The target is the ribosome hibernation protein YhbH from Flavobacteriaceae.

Target sequence: MQIIYEYHDVSASSSLEAIAKDKLESLQKKFNFVHRADVFFKVQNRTDDKEQICDIRLSLPGPRIFASTHAETFEAAIAETIRDLEIQLNKTKDKMGAR

Starting antibody Fv, with heavy (HC) and light (LC) chains each numbered sequentially: VH: EVQLVQSGAEVKKPGSSVKVSCKASGGSIRNDPISWVRQAPGQGLEWMGVILLKHEYTNYAQKFQGRVTITADESTSTAYMELSSLRSEDTAVYYCARAILRKRRGLAMEYWGQGTLVTVSS VL: NFMLTQPHSVSESPGKTVTISCTRSSGSIGKYGVQWYQQRPGSAPTTVIYDFNKRPSGVPDRFSGSIDSSSNSASLTISGLKTEDEADYYCQSGDDNAVAAVFGGGTKLTVL

Backbone model:
């Protein structure tokens, strides 16, 4: 799987990329039709208690899918975003099987 | 403070297309979702789709998939909704809305445009 | 996919309290955010509640939102009802696709 990282008001981090890569590769083993992920790490000036953001767009046959999580840490945001994507991917897989 | 100003009312023939604009003043459209919602006369609100310009991502309601295209131009802070193959039942007021995405809580429309009446008649 | 069901109309006298329900057909009401919009005749909608129970700046605290897991529903409550509250009210929510939205059918509030 191709993985592209973007950083917005955040310094690039090889440790964050390693965590995201590990989880995305595990996700692809379950859903082998996913061929690209675009990962966005952000910190925003809009305040709430959870400011660190991980957004992920997945490219697959058909429409792209997207999830976004705000959390206290990027590691937690990655985990939640992956969990949200897995739910969407299960629905996509069911549609592919029903066709 | 963000204001959304939409293009003027249009009268269209069946089978044609319409492109409604939505200009944001006092801010950029790059960072927040822009959603489109329509309302036929005497009917309720119906979600059409959304653009997340920063993420190069669009999503459309299934009913409009294949007929609607939502685009944006960051340099003019303007979003567009184009609806093709117009039918009389597409007569409606079309609203743009600047939304906020909070965790997995979905789109919340924060600011609404004034609406654009599109009338489809022969 | 899912539906949000609202009563077609409700009415109540000035000064009283009204509650408008919004029932979700599938999936948990509490898992995804619920928004409420007010639309006065001839006007664009405005947001009165977001994320279940939060009020935008400028919305009076007599507007409140709640959810009930047992009935899988959300409610908009307007206390101290005023004649200017006469409007259409729409609930809205989403699902696992966080960048999608579904509106309820709308409720006409009449203040008599």
């Amino acid at each position: 799987m191709q993985i592209i990282y973007e950083y917005h008001d955040v310094s690039a981090s090889s440790s964050l990329e390693a965590i995201a890569k590990d989880k995305l590769e595990s996700l692809q083993k379950k859903f082998n039709f996913v061929h690209r992920a675009d990962v966005f790490f952000k910190v925003q000036n809009r305040t709430d208690d959870k400011e660190q953001i991980c957004d992920i767009r997945l490219s697959l046959p058909g429409p792209r899918i997207f999830a976004s999580t705000h959390a206290e840490t990027f590691e937690a945001a990655i985990a939640e975003t992956i969990r949200d994507l897995e739910i969407q991917l299960n629905k996509t897989k069911d549609k592919m099987g029903a066709r | 403070e963000v204001q959304l100003v939409q293009s003027g009312a249009e009268v269209k023939k069946p089978g044609s297309s319409v492109k409604v604009s939505c200009k944001a003043s006092g801010g950029s459209i790059r960072n927040d979702p822009i959603s489109w919602v329509r309302q036929a006369p005497g009917q309720g609100l119906e979600w059409m789709g959304v653009i997340l310009l920063k993420h190069e991502y669009t999503n459309y309601a299934q009913k409009f998939q294949g007929r609607v295209t939502i685009t944006a131009d960051e340099s003019t802070s303007t979003a567009y909704m184009e609806l093709s193959s117009l039918r009389s039942e597409d007569t409606a007021v079309y609203y743009c809305a600047r939304a906020i995405l909070r965790k997995r809580r979905g789109l919340a429309m924060e600011y609404w445009g004034q609406g654009t009446l599109v009338t489809v008649s022969s | 996919n899912f539906m949000l069901t609202q009563p077609h109309s409700v009415s109540e006298s000035p000064g009283k309290t009204v509650t408008i329900s919004c029932t979700r057909s599938s999936g948990s009401i509490g898992k995804y955010g619920v928004q409420w919009y007010q639309q006065r005749p001839g006007s664009a909608p405005t947001t009165v509640i977001y994320d279940f129970n939060k009020r935008p700046s400028g919305v009076p605290d007599r507007f409140s939102g709640s959810i009930d897991s047992s009935s899988n529903s959300a409610s908009l409550t307007i206390s101290g009802l005023k004649t200017e509250d006469e409007a259409d009210y729409y609930c809205q929510s989403g699902d696992d696709n966080a960048v999608a939205a579904v509106f309820g059918g709308g409720t006409k509030l009449t203040v008599l």

All structures and effects on binding described here are computed, not measured.

The first candidate is HC H55Y + LC D96Y. HC His55, in CDR-H2, lies against target Phe40, Asp55 and Phe66 and hydrogen-bonds to Asp55 and Arg57. LC Asp96, in CDR-L3, touches target Ile87 and forms a salt bridge with Lys91. When these changes are applied, binding should weaken, so the starting design remains the parent. The candidate cannot be placed reliably on the target, and neither change can be singled out.

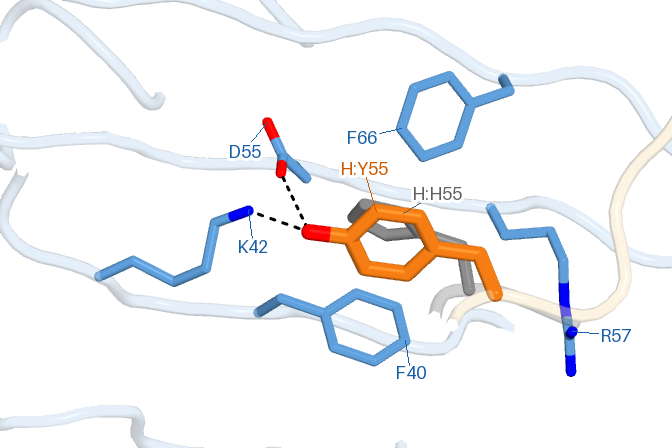
HC H55Y, with the old side chain gray, the new one orange, and target Phe40, Lys42, Asp55, Arg57 and Phe66 blue. Each close-up shows one of several predicted models, with close polar atoms joined by dashes; the discussion ignores those that don't recur across predictions.

In HC Y57F + R105K, the original Tyr57 rests on target Arg64, Ile65 and Phe66, while Arg105, in CDR-H3, has no stable partner. Versus the parent, this candidate is probably the stronger binder, and it is carried forward. HC Phe57 keeps the same packing, and HC Lys105 forms salt bridges with Glu80 and Asp84 on a target helix. This charge pairing plausibly explains the gain, although the changes are not separated.

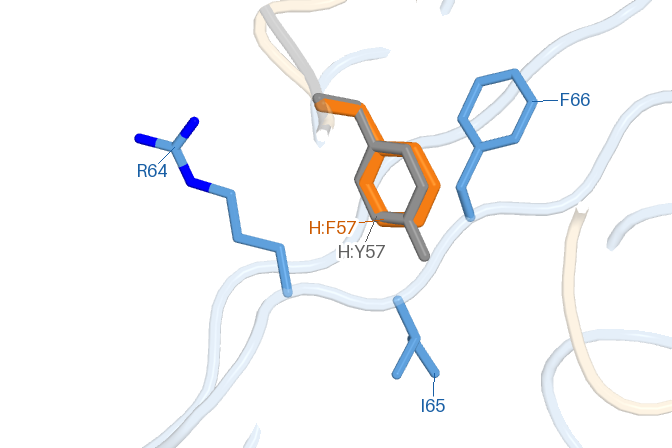
HC Y57F beside target Arg64, Ile65 and Phe66.

HC H55Y alone replaces the histidine that contacts target Phe40, Asp55, Arg57 and Phe66. The predicted effect is a looser hold, and the parent stays. The tyrosine adds a hydrogen bond to target Lys42, but HC Leu101 loses its packing against target Phe66. The larger ring may disturb its surroundings in this background.

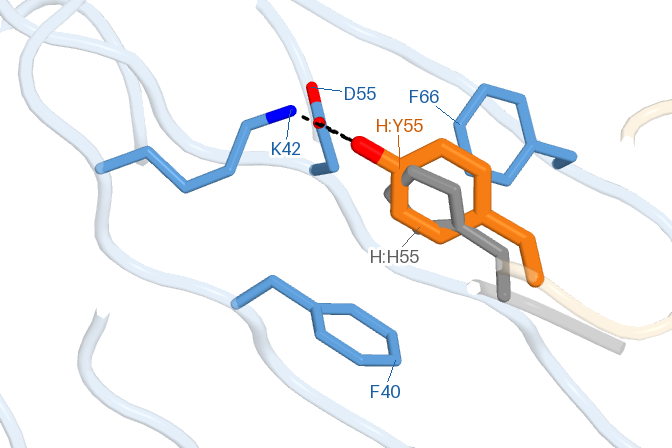
HC H55Y among target Phe40, Lys42, Asp55 and Phe66.

HC D32Y + K54Y + H55Y changes the same histidine along with Asp32, which pairs with target Arg46, and Lys54, which lies against target His8. The complex is predicted to be tighter, and this candidate becomes the parent. HC Tyr32 makes no lasting contact. HC Tyr54 hydrogen-bonds to target His8 and packs against His8 and Phe40, while HC Tyr55 bonds to target Lys42 and Asp55. Since H55Y alone is unfavorable, the gain probably depends on its companions, perhaps through adjacent rings covering the target's strands together.

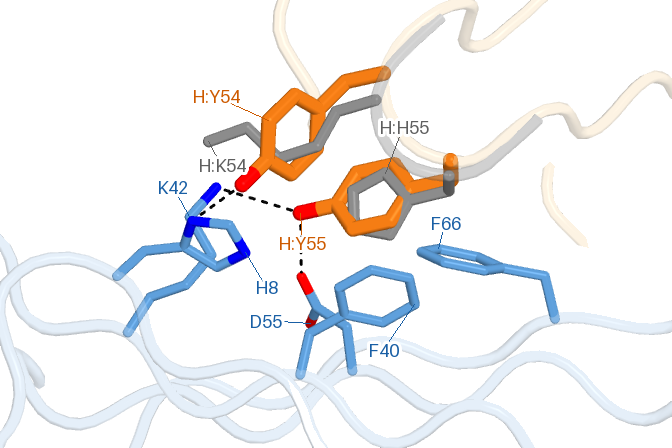
HC K54Y + H55Y with target His8, Phe40, Lys42, Asp55 and Phe66.

HC Y54T + HC L101W + LC N97K alters the tyrosine on target His8 and Phe40, the leucine on target Phe66 and an asparagine that grazes target Gln88. With these changes, the antibody is expected to bind much less tightly, and they are dropped. No dependable binding geometry emerges. Loss of the tyrosine ring and crowding by tryptophan are both possible causes.

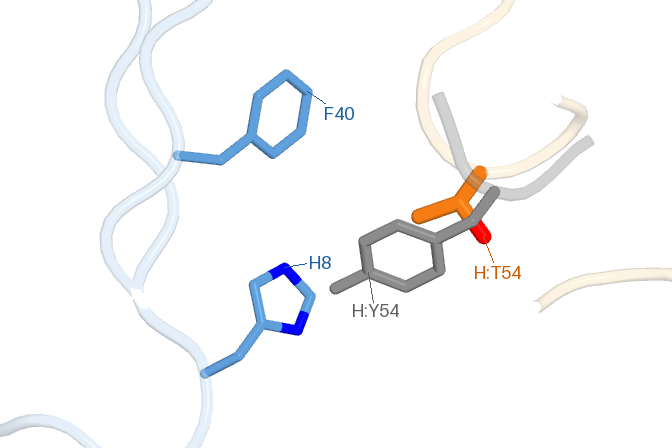
HC Y54T near target His8 and Phe40.

LC A98Q lengthens a side chain that has no consistent target contact. The resulting complex is likely about as tight as that of the parent, which is retained. The glutamine only brushes target Gln88. Elsewhere, LC Asn97 gains packing against target Asp84 and HC Lys105 loses a hydrogen bond to target Thr69, shifts that may cancel.

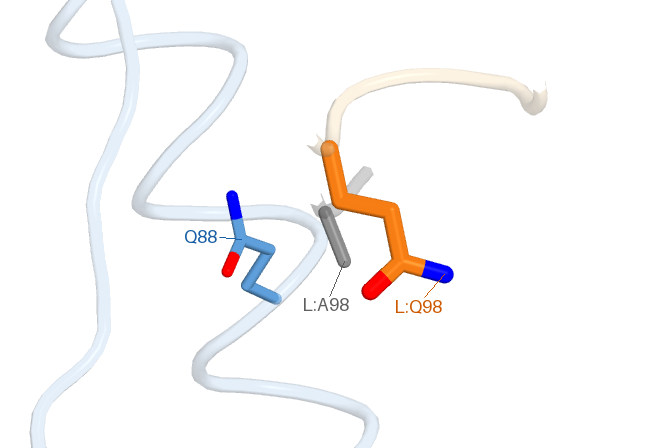
LC A98Q beside target Gln88.

HC L52I + HC Y55K + LC V99T changes residues that all touch target Phe66, with the tyrosine also bonding to target Lys42 and Asp55. Binding should weaken sharply, so the parent stands. The model gives no trustworthy pose, but the changes plausibly erode the nonpolar cover over Phe66 and bring a positive charge near Lys42.

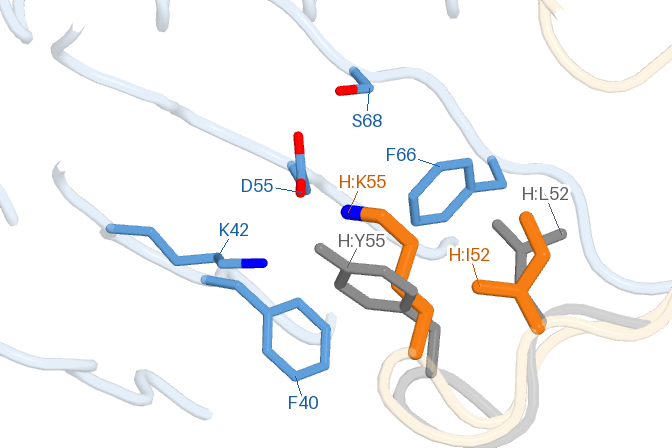
HC L52I + Y55K overlaid on the parent's pose, with target Phe40, Lys42, Asp55, Phe66 and Ser68.

HC K105L replaces the lysine that pairs with target Glu80 and Asp84 and hydrogen-bonds to target Thr69 and the Ser68 backbone. Compared with the parent, this candidate is probably the weaker binder and is set aside. Leucine finds no steady partner, and the antibody shifts on the target. This acidic, polar site appears to need a charged hydrogen-bond donor.

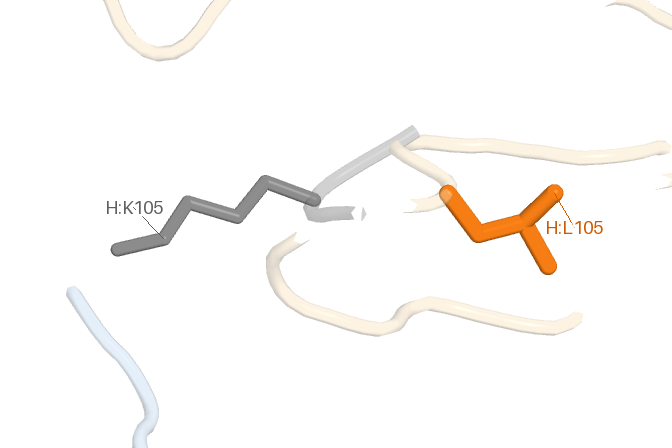
HC K105L, with the parent superimposed on the candidate's pose.

In HC E56W + HC L101Q + LC V99W, the original glutamate forms a salt bridge with target Arg57 and bonds through its backbone to Arg64, while the leucine and valine touch target Phe66. The computed effect is a far looser hold, and the parent is kept. The new contacts are uncertain, but a lost charge pair or the bulk of the tryptophans could be responsible.

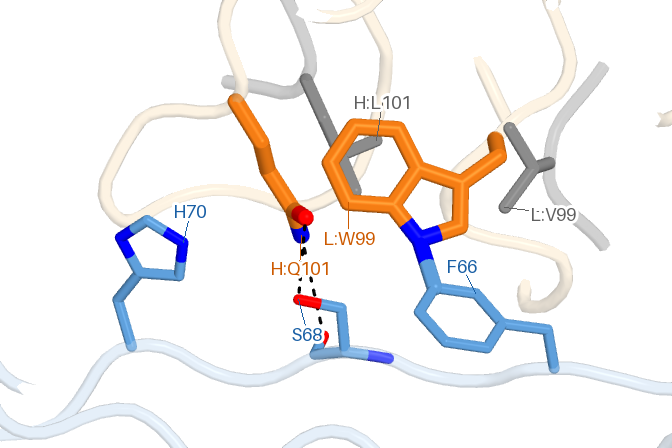
HC L101Q + LC V99W with target Phe66, Ser68 and His70.

HC Y55F + F57W + L101F again changes residues around target Phe66, including the tyrosine bonded to target Lys42 and Asp55. The complex is predicted to be much less tight, and the candidate is discarded. Its placement is unresolved. Phenylalanine lacks the tyrosine hydroxyl, and the two enlarged side chains may compete for space.

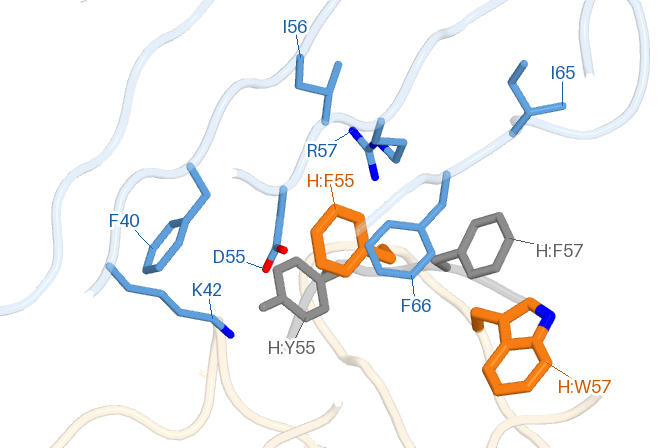
HC Y55F + F57W with target Phe40, Lys42, Asp55, Arg57, Ile65 and Phe66.

HC L52F + HC L101M + LC D96K replaces two leucines on target Phe66 and an aspartate that now sits close to target Asp84. The antibody is expected to bind far less tightly, leaving the parent in place. No reliable pose is available to explain this. Charge reversal might suit Asp84, but altered packing around Phe66 could outweigh any benefit.

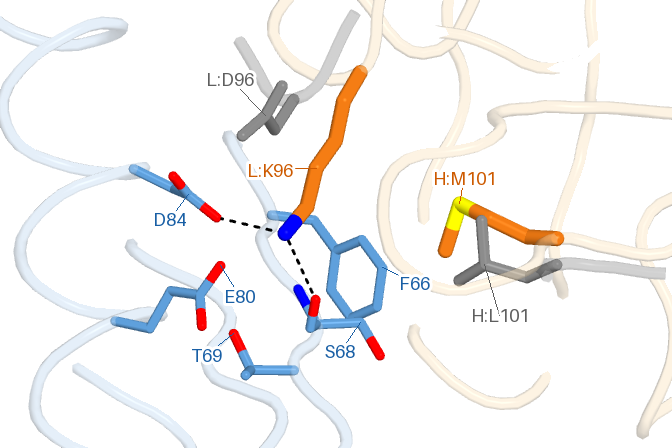
HC L101M + LC D96K with target Phe66, Ser68, Thr69, Glu80 and Asp84.

LC D96Y alone replaces that aspartate near target Asp84. The complex bearing it is likely tighter, and the change is adopted. The tyrosine lies along the target helix against Ile87, Gln88 and Lys91, although HC Lys105 loses its bond to the target Ser68 backbone. Added packing and relief of charge repulsion probably both help. The first candidate's loss may therefore reflect H55Y or the different background.

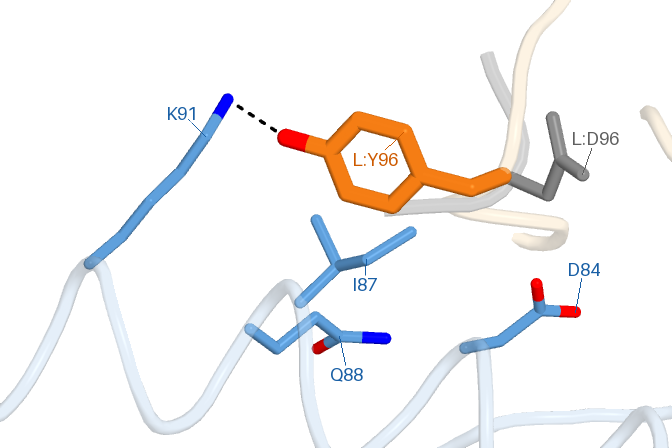
LC D96Y beside target Asp84, Ile87, Gln88 and Lys91.

In HC L53I + HC R102T + LC D95N, only the original arginine reaches the target, grazing His70. With these changes applied, binding should strengthen, and the candidate becomes the parent. The new residues make no additional contact themselves. However, hydrogen bonds appear from HC Tyr54 to target Glu6, from the HC Leu101 backbone to target His70, and from HC Lys105 to the target Ser68 backbone. The benefit seems indirect, perhaps from better-seated loops, and cannot be assigned to one change.

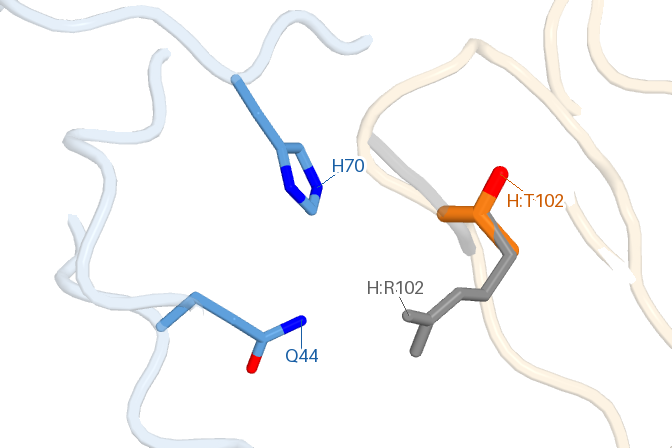
HC R102T near target Gln44 and His70.

HC K103T + HC K105R + LC Y96N alters the lysine on target His70, the lysine at the acidic site and the tyrosine on the helix. Versus the parent, this candidate is probably much the weaker binder and is not kept. HC Thr103 still touches His70. HC Arg105 retains the salt bridges but lacks the bonds to target Ser68 and Thr69, and LC Asn96 has no stable contact. Either loss could contribute.

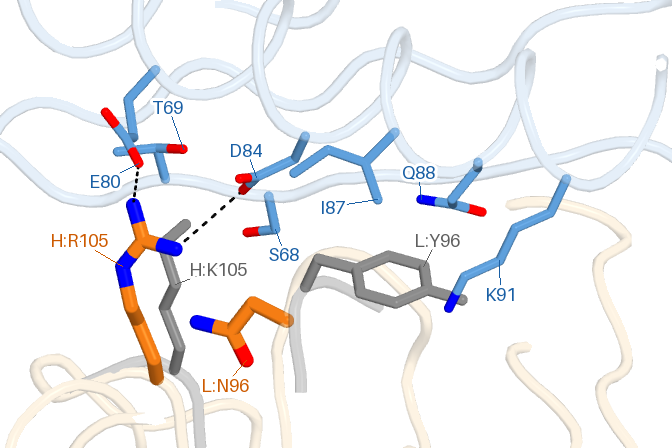
HC K105R + LC Y96N with target Ser68, Thr69, Glu80, Asp84, Ile87, Gln88 and Lys91.

HC I100E + T102R changes residues in marginal contact with target Arg46 and His70, respectively. The modelled hold is looser, and the parent stays. HC Glu100 finds no partner, and HC Arg102 approaches the like-charged target Arg46. HC Leu101 trades its bond to target His70 for packing against Phe66. Repulsion and the lost bond may outweigh that packing and a new salt bridge from HC Lys103 to target Glu51.

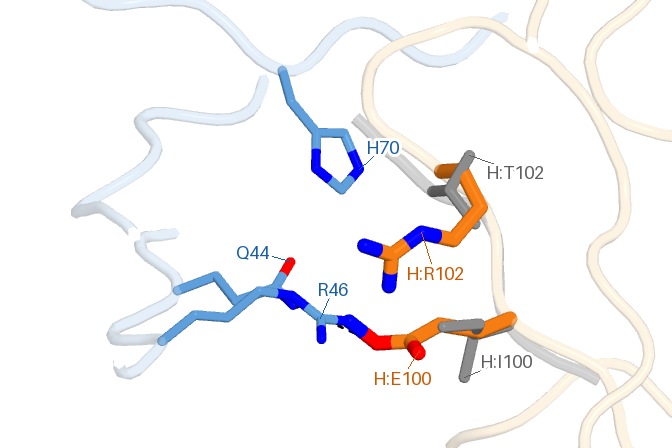
HC I100E + T102R with target Gln44, Arg46 and His70.

HC Y54N + F57Y + I100D replaces the tyrosine on target Glu6, His8 and Phe40, the phenylalanine on target Arg64, Ile65 and Phe66, and the isoleucine near target Arg46. The complex is predicted to be far less tight, and the changes are dropped. HC Tyr57 packs as before, but Asn54 and Asp100 do not engage. Contacts from HC Leu101 and Lys103 to target His70 disappear as the lysine pairs with target Asp49. Losing these and the HC Tyr54 contacts is the likely cost.

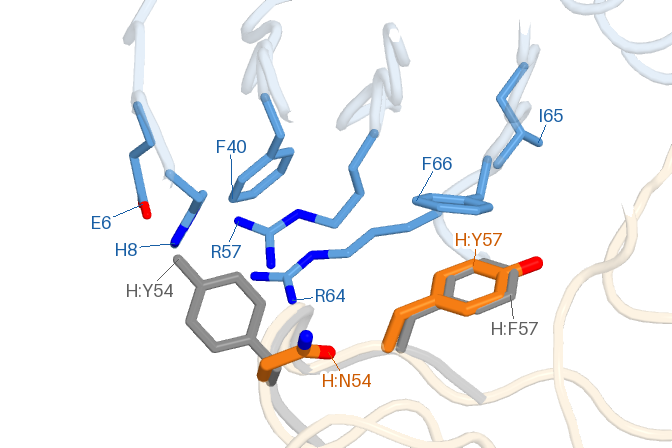
HC Y54N + F57Y with target Glu6, His8, Phe40, Arg64, Ile65 and Phe66.

HC L101N replaces the leucine whose backbone bonds to target His70. With this change, the antibody is expected to bind much less tightly, so leucine stays. Asparagine only skims target Ser68 and His70, and HC Lys105 loses its bond to Ser68, although HC Lys103 gains salt bridges with target Asp49 and Glu51. Leucine may hold CDR-H3 in a shape that supports its hydrogen bonds.

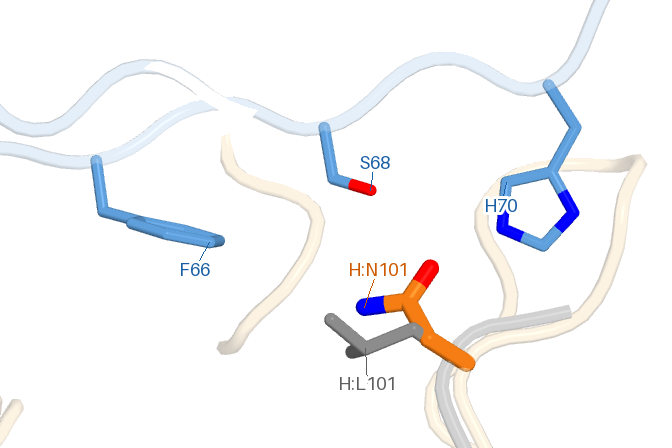
HC L101N near target Phe66, Ser68 and His70.

HC F57W + LC Y96Q + LC A98H changes the phenylalanine on target Arg64, Ile65 and Phe66, the tyrosine on the helix and an alanine just reaching target Ser68. This complex is likely looser, and the parent is retained. HC Trp57 gains target Arg57 and a bond to the Arg64 backbone but loses Ile65. LC His98 packs against target Ser68 and bonds to its backbone, while LC Gln96 keeps only target Ile87. Reduced helix coverage may outweigh the added bonds.

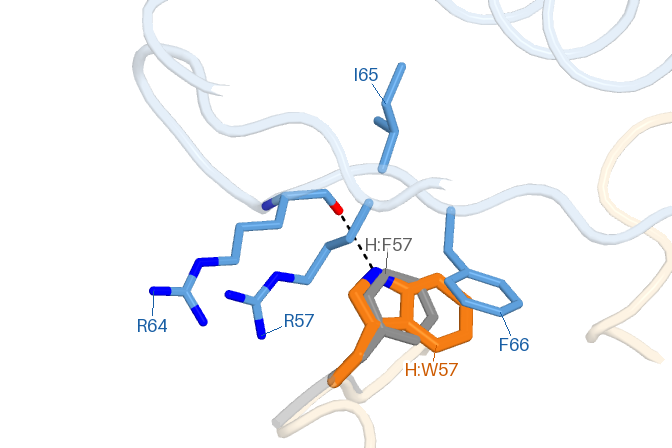
HC F57W beside target Arg57, Arg64, Ile65 and Phe66.

The best design carries HC D32Y + L53I + K54Y + H55Y + Y57F + R102T + R105K and LC D95N + D96Y. Its interface is modelled with confidence, and it is predicted to bind far more tightly than the starting design.

Final sequence: VH: EVQLVQSGAEVKKPGSSVKVSCKASGGSIRNYPISWVRQAPGQGLEWMGVILIYYEFTNYAQKFQGRVTITADESTSTAYMELSSLRSEDTAVYYCARAILTKRKGLAMEYWGQGTLVTVSS VL: NFMLTQPHSVSESPGKTVTISCTRSSGSIGKYGVQWYQQRPGSAPTTVIYDFNKRPSGVPDRFSGSIDSSSNSASLTISGLKTEDEADYYCQSGNYNAVAAVFGGGTKLTVL

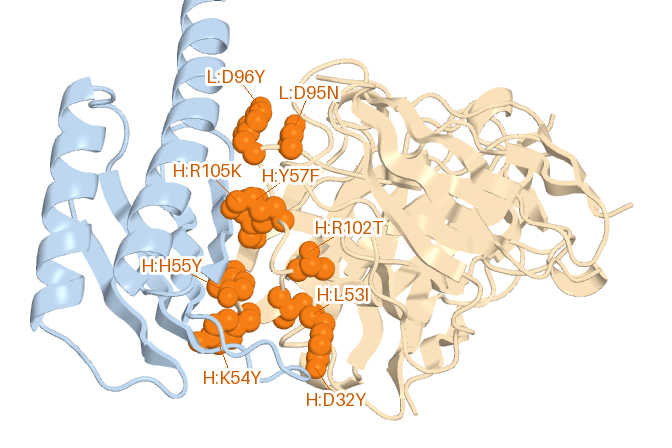
The final complex, with the target pale blue, the antibody pale orange and side chains that differ from the start as orange spheres.

The predictions favor nonpolar cover around target Phe66 from HC Leu52, HC Phe57 and LC Val99. Beside it, they favor tyrosines together at HC 54 and 55, combining ring packing on target Phe40 with hydrogen bonds to Glu6, His8, Lys42 and Asp55. The target helix is best served by lysine at HC 105, linking Glu80 and Asp84 to the nearby strand, and by tyrosine at LC 96, covering Ile87, Gln88 and Lys91. HC Leu101 and Lys103 engage target His70, and the HC Glu56 backbone bonds to target Arg64.

The predictions disfavor leucine at HC 105, asparagine at HC 101, and like charges near target Asp84 or Arg46. Small polar residues at HC 54 or LC 96 and added bulk around target Phe66 also appear unfavorable, although that evidence comes only from combined changes. Extra salt bridges to the target loop at Asp49 and Glu51 do not appear to make up for lost central contacts.